The target is an NlpC/P60 domain-containing protein from Blattabacterium.

Target sequence: MIINSKILLFIIFYSHFFSIPFLYGDMRYKKKYERIFFRKKRNHSYNKKNSFQMINNSIIEKAKDYMYTPYKYGGNTKNGIDCSAFIKKVFASHKISLPRITSNQAKKGYFVSKKSLEKGDLLFFATGASKRKINHVGMVIHVDTHNIFFIHASTSNGVTISPFYQKYWNNRFITARRILYSS

Starting minibinder sequence: MPTDPTPPGFNRDFRRRFRRARRRGPQTAPEEYARLSPRLRRMMLRAAGGDERTARKLFALLHDL

Computed backbone of the complex, before any changes:
Amino acid sequence: MIINSKILLFIIFYSHFFSIPFLYGDMRYKKKYERIFFRKKRNHSYNKKNSFQMINNSIIEKAKDYMYTPYKYGGNTKNGIDCSAFIKKVFASHKISLPRITSNQAKKGYFVSKKSLEKGDLLFFATGASKRKINHVGMVIHVDTHNIFFIHASTSNGVTISPFYQKYWNNRFITARRILYSS
Amino acid sequence: MPTDPTPPGFNRDFRRRFRRARRRGPQTAPEEYARLSPRLRRMMLRAAGGDERTARKLFALLHDL
């Protein structure tokens, strides 16, 4: 008995549909993803505040690429970087120019109070002998009701994430600045 | 000189232990935190200023890198 061409086509069709559970599940996954993506894309183009949040998130992701980079005074590479060079380099990846010197960075953008801190804000500290001389900078990467965390090139630990409300950092905090601001 | 010490960070010893802990398979950050060795838990607490809530969140941030 010759295998009927319709039966053979059905078998070949089913063998191609060995991926049907995958393809069908993939199609459902893609449809859900496309609905979420399309909704986000439309809303994103409509809302300017969301555009700045996405730029901040992208800057934060770039900063995380430097995690564990060793500290080097005057350094500006992944082989060694200082606190202000790290911030300058991360913002420059998004065409935002900042001064090289930490105390000059502290004069850019707009003042932010502690209670108004958001992701992307710069935190400035006095970690030296003078309790008023700004010499250290980091960038806020997370805010919730109990915690604020920032990323920075620390002299002791290289690029790391630290809690803002830890006694050491909170006692040395001087001011905060927001660089990305709609005006 | 300051009277309070500079907070500890995440040195090579921490990173080596952290990476070893993660090789046990995919886990959520809370599940991995619950399984931390006493040494890793102490390192997390010191880095967080002794606050458990802060340590858990800091660990979650490192876990998601």

All structures and binding outcomes described here are computed predictions, not measurements.

## Candidate 1: G9S/R15I

In the starting design, which is the first parent, loop residue G9 makes a backbone hydrogen bond to target N157, and R15 in helix 1 rests against target Y68. G9S/R15I is expected to neither help nor hurt, so the parent stays.

S9 touches target N157 and hydrogen-bonds to target T160, while I15 still meets target Y68. The binder shifts, gaining hydrogen bonds to target H146 but losing a salt bridge to target R172. The gains and losses may cancel.

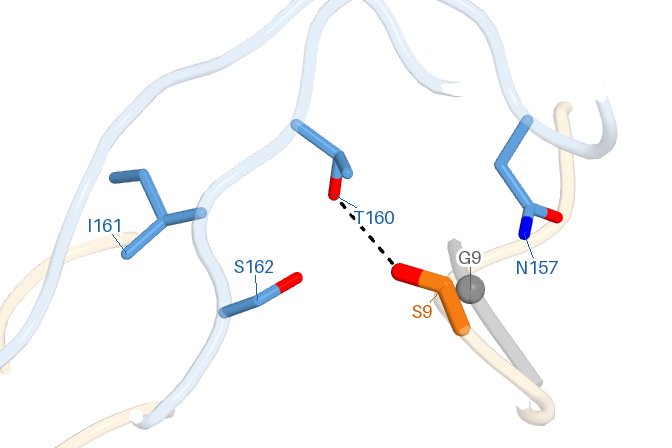
G9S beside target N157 and T160, with the old side chain gray, the new one orange and target residues blue. In every panel, a dashed line is a polar contact in that particular model; only those that persist from model to model count as bonds in the text.

## Candidate 2: D4Y

D4Y replaces the aspartate in the binder's N-terminal loop that forms the salt bridge with target R172. By the score, the candidate is about level with the parent, and it is not kept.

In a shifted pose, Y4 lies against target G128 and A129, and binder T6 and P7 reach target W169. This packing may make up for the missing charge pair.

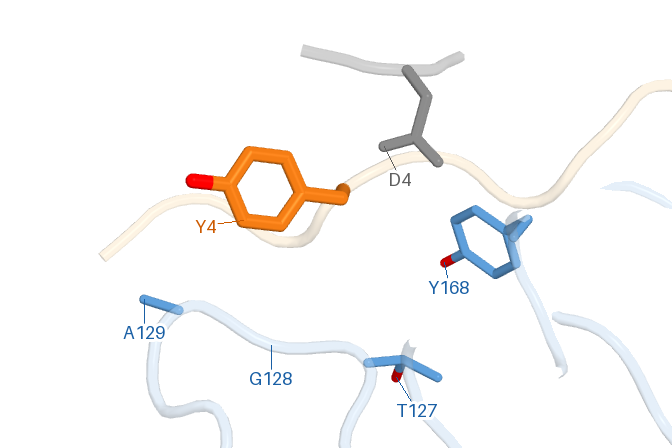
D4Y near target G128 and A129, with the old binder laid onto the new pose.

## Candidate 3: T28S/R53S

Binder T28 sits in a loop with no lasting target contact, whereas R53 in helix 4 leans on target H146 and hydrogen-bonds to it. T28S/R53S is expected to be a stronger binder and becomes the parent.

Neither serine engages the target. Elsewhere, the backbone of binder F10 bonds to target T160, and binder R12 reaches target P70 and the backbone of Y68. The benefit may be indirect, and it cannot be assigned to either mutation alone.

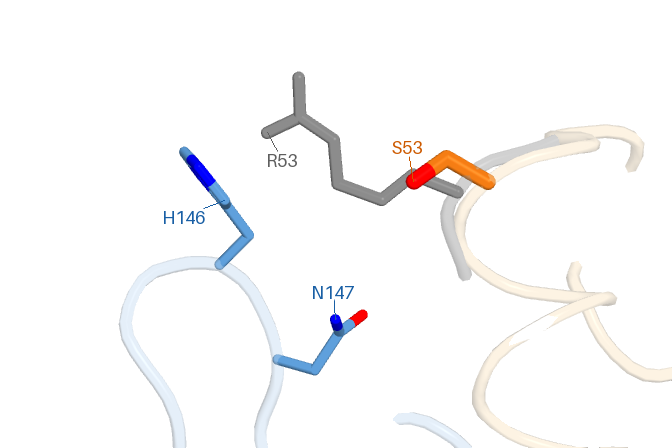
R53S beside target H146 and N147.

## Candidate 4: K57Y

K57, in binder helix 4, lies against target H142 and F149. Exchanging it for tyrosine is expected to hurt badly.

No reliable bound arrangement emerges, so there are no new contacts to interpret. A rigid ring may not fit where the slender, flexible lysine does.

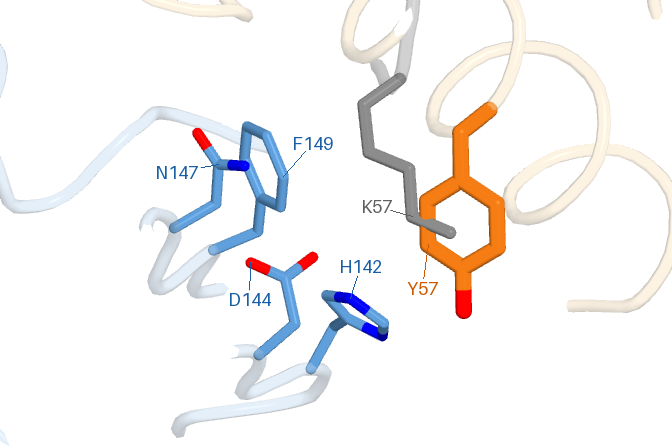
K57Y with target H142, D144, N147 and F149.

## Candidate 5: K57N

K57N puts a short polar side chain in place of the same lysine, beside target H142 and F149. The result is inferior to the parent by the score.

N57 still touches target F149 but no longer H142. Together with the tyrosine result, this suggests that the site needs both reach and flexibility, which lysine's long hydrocarbon stem supplies.

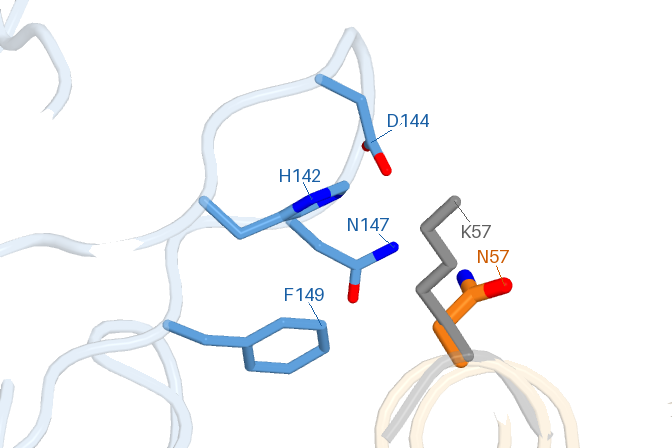
K57N with target H142, D144, N147 and F149.

## Candidate 6: D4N/F14R

This pair neutralizes binder D4, the partner of target R172, and puts a charge at F14, a helix 1 residue that only grazes target Y68. The candidate is expected to be a much weaker binder.

Neither new residue holds a target contact. The binder moves, and its P7 loses target N157, Q166 and Y168. Either the broken salt bridge or a disturbed helix 1 could be responsible.

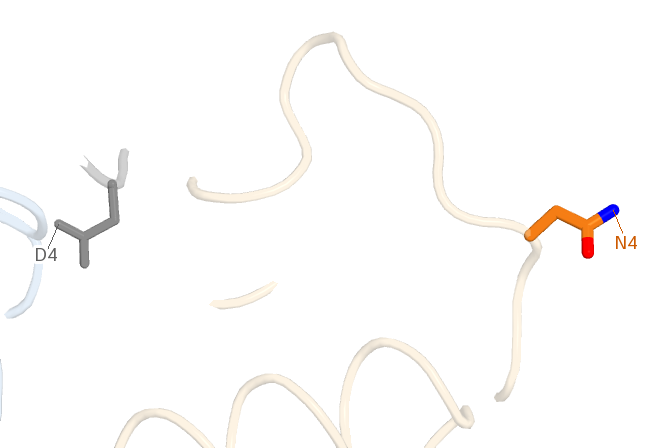
D4N, with the old binder laid onto the new pose and no target residue close enough to draw.

## Candidate 7: R15I/L58K

Binder R15 contacts target Y68, and L58 in helix 4 sits on target F149 and I161. By the score, R15I/L58K is far inferior.

The binder cannot be placed on the target with confidence. L58K is the likelier cause, since it puts a charge on a hydrophobic patch and R15I is tolerated in candidate 1, but neither mutation is tested alone.

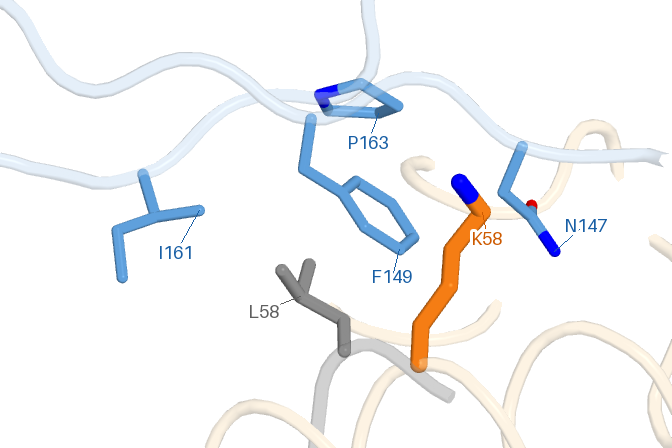
L58K near target F149 and I161, with the variant laid onto the parent's pose.

## Candidate 8: L61I/L62Y

In binder helix 4, L61 rests on target H142 and F149, while L62 brushes target M67, Y68 and I161. L61I/L62Y is expected to bind about as well as the parent and is not carried forward.

I61 keeps the leucine's contacts and adds target I161. Y62 lies against target M67 and I161 and hydrogen-bonds to target T160 and the I161 backbone. Both side chains seem to suit the patch, but changes in the N-terminal loop, including loss of the salt bridge, may offset any gain.

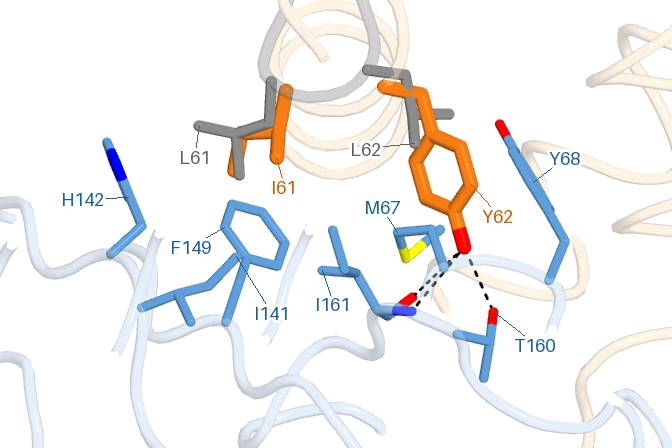
L61I/L62Y among target M67, H142, F149, T160 and I161.

## Candidate 9: A47L

A47, in binder helix 3, makes only glancing contact with target P163 and Q166. Enlarging it to leucine is expected to hurt.

L47 gains no firmer hold, and the pose changes: binder D4 trades target R172 for S154, and binder P7 leaves target Q166 and Y168. The added bulk may displace the binder without improving its fit.

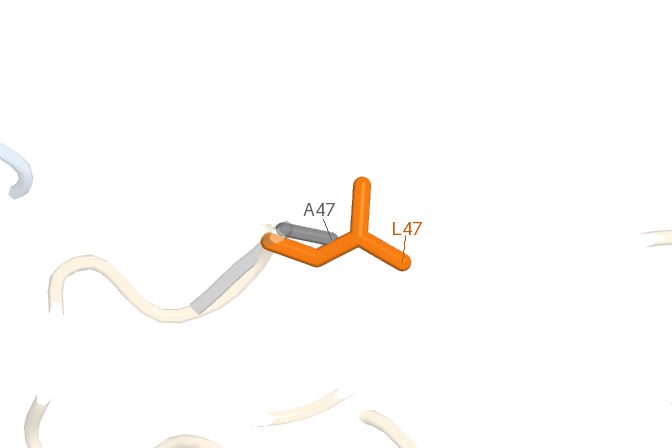
A47L, with no target residue close enough to draw.

## Candidate 10: F10L

Binder F10, in helix 1, touches target M67 and bonds through its backbone to target T160. F10L is expected to make little difference, and the parent is retained.

L10 loses the contact with target M67 but keeps the hydrogen bond. The aromatic ring appears dispensable when another hydrophobic side chain takes its place.

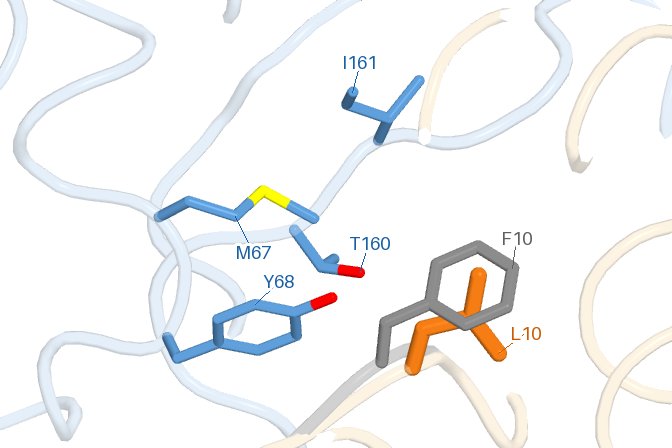
F10L with target M67, Y68, T160 and I161.

## Candidate 11: L58F/L62D

Two helix 4 leucines change here: L58, which covers target F149 and I161, and L62, which skims target M67, Y68 and I161. L58F/L62D is expected to be a far weaker binder.

The prediction yields no trustworthy pose. Phenylalanine could crowd the interface, and aspartate would be costly to strip of water beside nonpolar residues. Their effects cannot be separated.

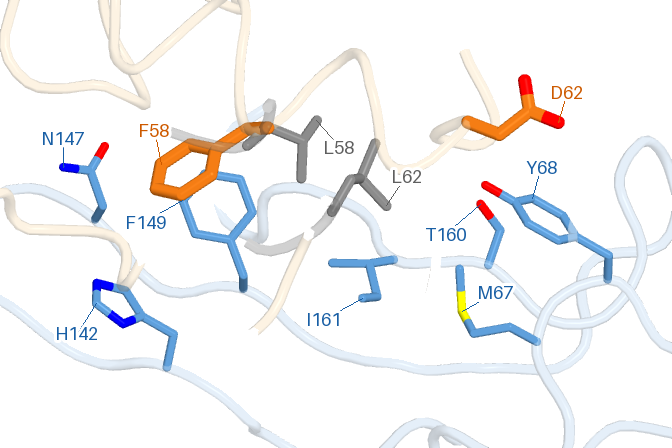
L58F/L62D among target M67, Y68, F149 and I161.

## Candidate 12: A47S/L61I

Binder A47 lightly touches target P163 and Q166, and binder L61 lies on target H142 and F149. With A47S/L61I, the design is inferior by the score.

Both positions keep their partners, so the contacts do not explain the result. Candidates 8 and 9 cast some suspicion on position 47, without isolating A47S.

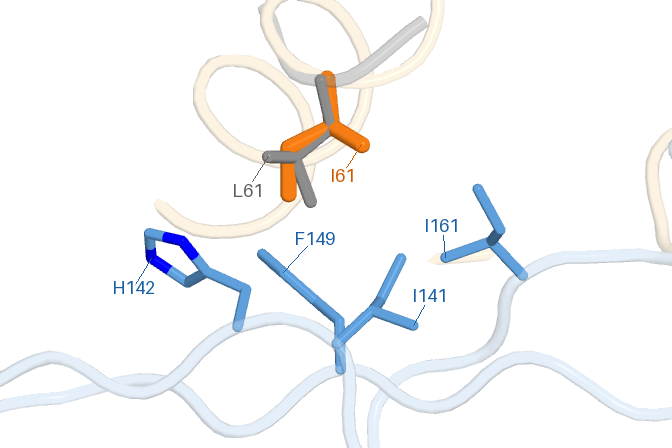
L61I with target I141, H142, F149 and I161.

## Candidate 13: R15Y/L61K

R15Y/L61K alters the binder arginine next to target Y68 and the leucine on target H142 and F149. The pair is expected to hurt severely.

Where the binder would sit becomes uncertain. As in candidates 7 and 11, a helix 4 leucine gives way to a charged residue, which plausibly spoils the hydrophobic face, although R15Y may contribute.

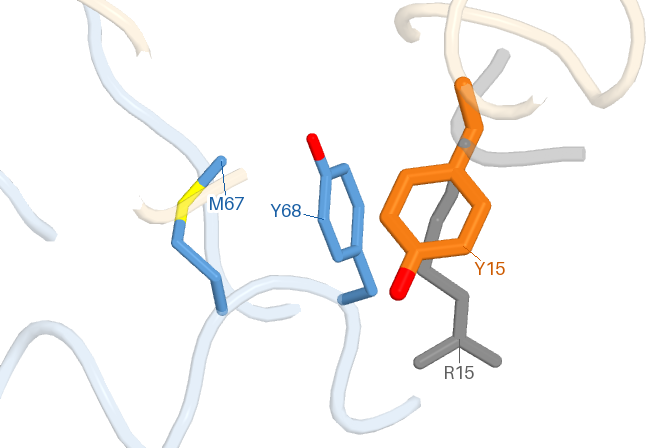
R15Y near target M67 and Y68, with the variant laid onto the parent's pose.

## Candidate 14: Q27R/P30A

Neither Q27, in a binder loop, nor P30, in helix 2, makes a persistent target contact. Q27R/P30A is expected to be a weaker binder.

The new residues also stay off the target, but the contacts that binder F10 and R12 gain in candidate 3 disappear. A change in local charge or backbone stiffness may alter how helix 1 is presented.

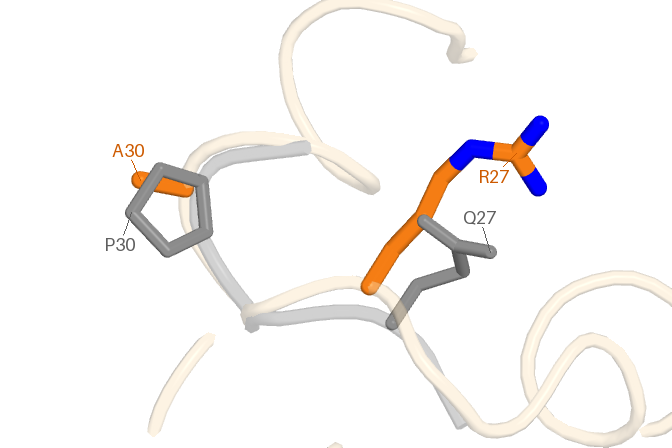
Q27R/P30A, with no target residue close enough to draw.

## Candidate 15: Q27G

Q27G removes the side chain of the same loop glutamine, which has no regular partner on the target. This candidate is superior by the score and becomes the parent, carrying Q27G/T28S/R53S.

G27 does not engage the target either, and the contacts offer no explanation. Glycine allows backbone angles that other residues disfavor, so it may ease strain in the loop.

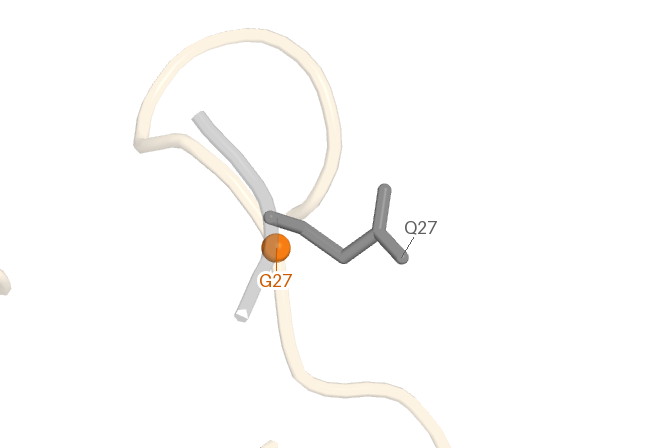
Q27G, with no target residue close enough to draw.

## Candidate 16: A48Y

Binder A48, in helix 3, just reaches target P163 and Q166. A tyrosine here is expected to hurt greatly.

The model finds no dependable way to dock the candidate. The ring probably lacks room, either against the target or between the binder's own helices.

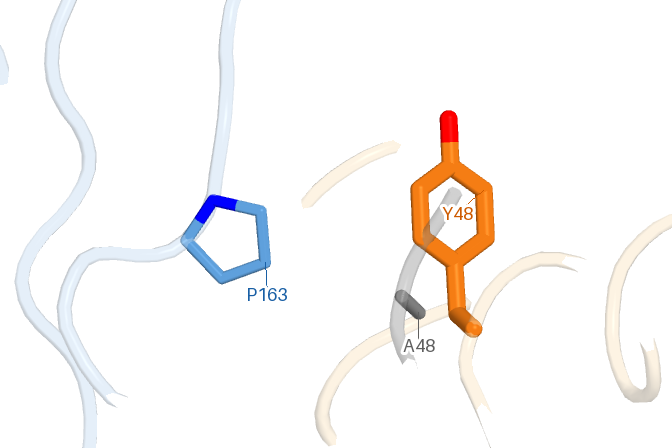
A48Y beside target P163.

## Candidate 17: F10N

F10N places a polar side chain at the helix 1 position that contacts target M67 and makes a backbone bond to target T160. It is far inferior to the parent by the score.

N10 keeps neither interaction. The binder repositions, with its T6 losing target Y168 and its P7 losing the bond to target N157. Since leucine is tolerated here, a hydrophobic side chain may be what holds this stretch of backbone in place.

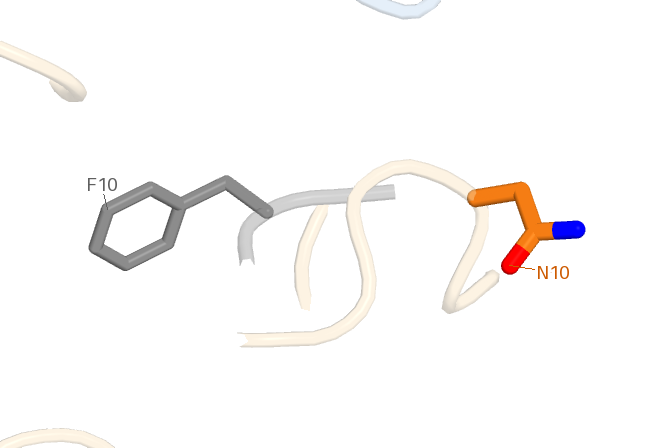
F10N, with the old binder laid onto the new pose and no target residue close enough to draw.

## Candidate 18: R17Y/S53R

In the parent, neither R17 in helix 1 nor S53 in helix 4 maintains contact with the target. R17Y/S53R, which restores the original arginine at 53, is expected to help and is kept.

R53 hydrogen-bonds to target T145 and lies against target H146, while Y17 stays off the interface. The N-terminal loop rearranges, with binder M1 reaching target A129 and binder D4 meeting target S156 and W169. Arginine's reach may be useful, but its removal also accompanies an improvement in candidate 3, so neither mutation can take sole credit.

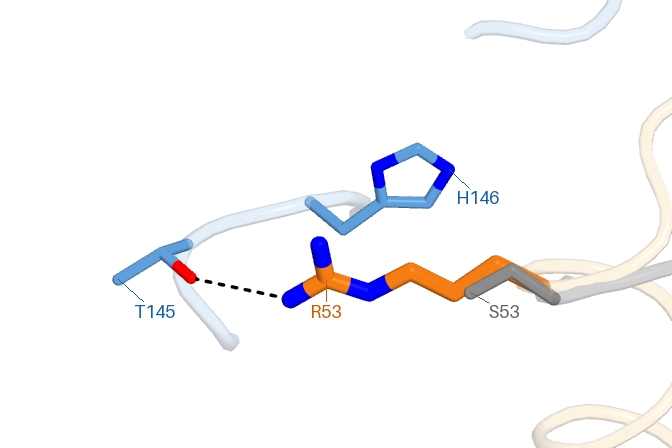
S53R beside target T145 and H146.

## The final design

Candidate 18 is the best overall and is expected to be a much stronger binder than the starting design. Its net mutations are R17Y/Q27G/T28S, none of which contacts the target in the confidently predicted complex.

Final sequence: MPTDPTPPGFNRDFRRYFRRARRRGPGSAPEEYARLSPRLRRMMLRAAGGDERTARKLFALLHDL

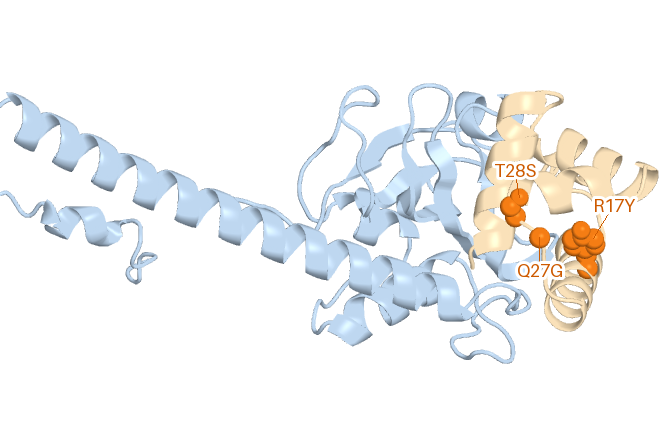
The final complex, with the target pale blue, the binder pale orange and side chains that differ from the start as orange spheres.

## What this target wants

The predictions favor a helix that lays nonpolar side chains across target H142, F149, I161 and M67. Leucines at binder positions 58, 61 and 62 serve well, and L61I/L62Y is tolerated. Alongside them, position 57 prefers long, flexible lysine to asparagine or tyrosine. At the polar edge of this patch, binder D51, R53 and T54 supply hydrogen bonds to the target loop of T145, H146 and N147.

A second anchor forms around target N157 and T160, through the backbone of binder P7 and F10 and through binder N11, with R15 resting on target Y68. Position 10 appears to need a hydrophobic side chain. The binder's N-terminal loop covers target Q166, Y168 and W169 and can adopt several arrangements, so its salt bridge to target R172 is not essential.

The predictions argue against bulk at binder A47 or A48 and against asparagine at position 10. They also disfavor every candidate with a charge at 58, 61 or 62, though each of those carries a second mutation. The favored designs leave the hydrophobic face intact and include changes outside the interface, which may influence how the binder presents that face.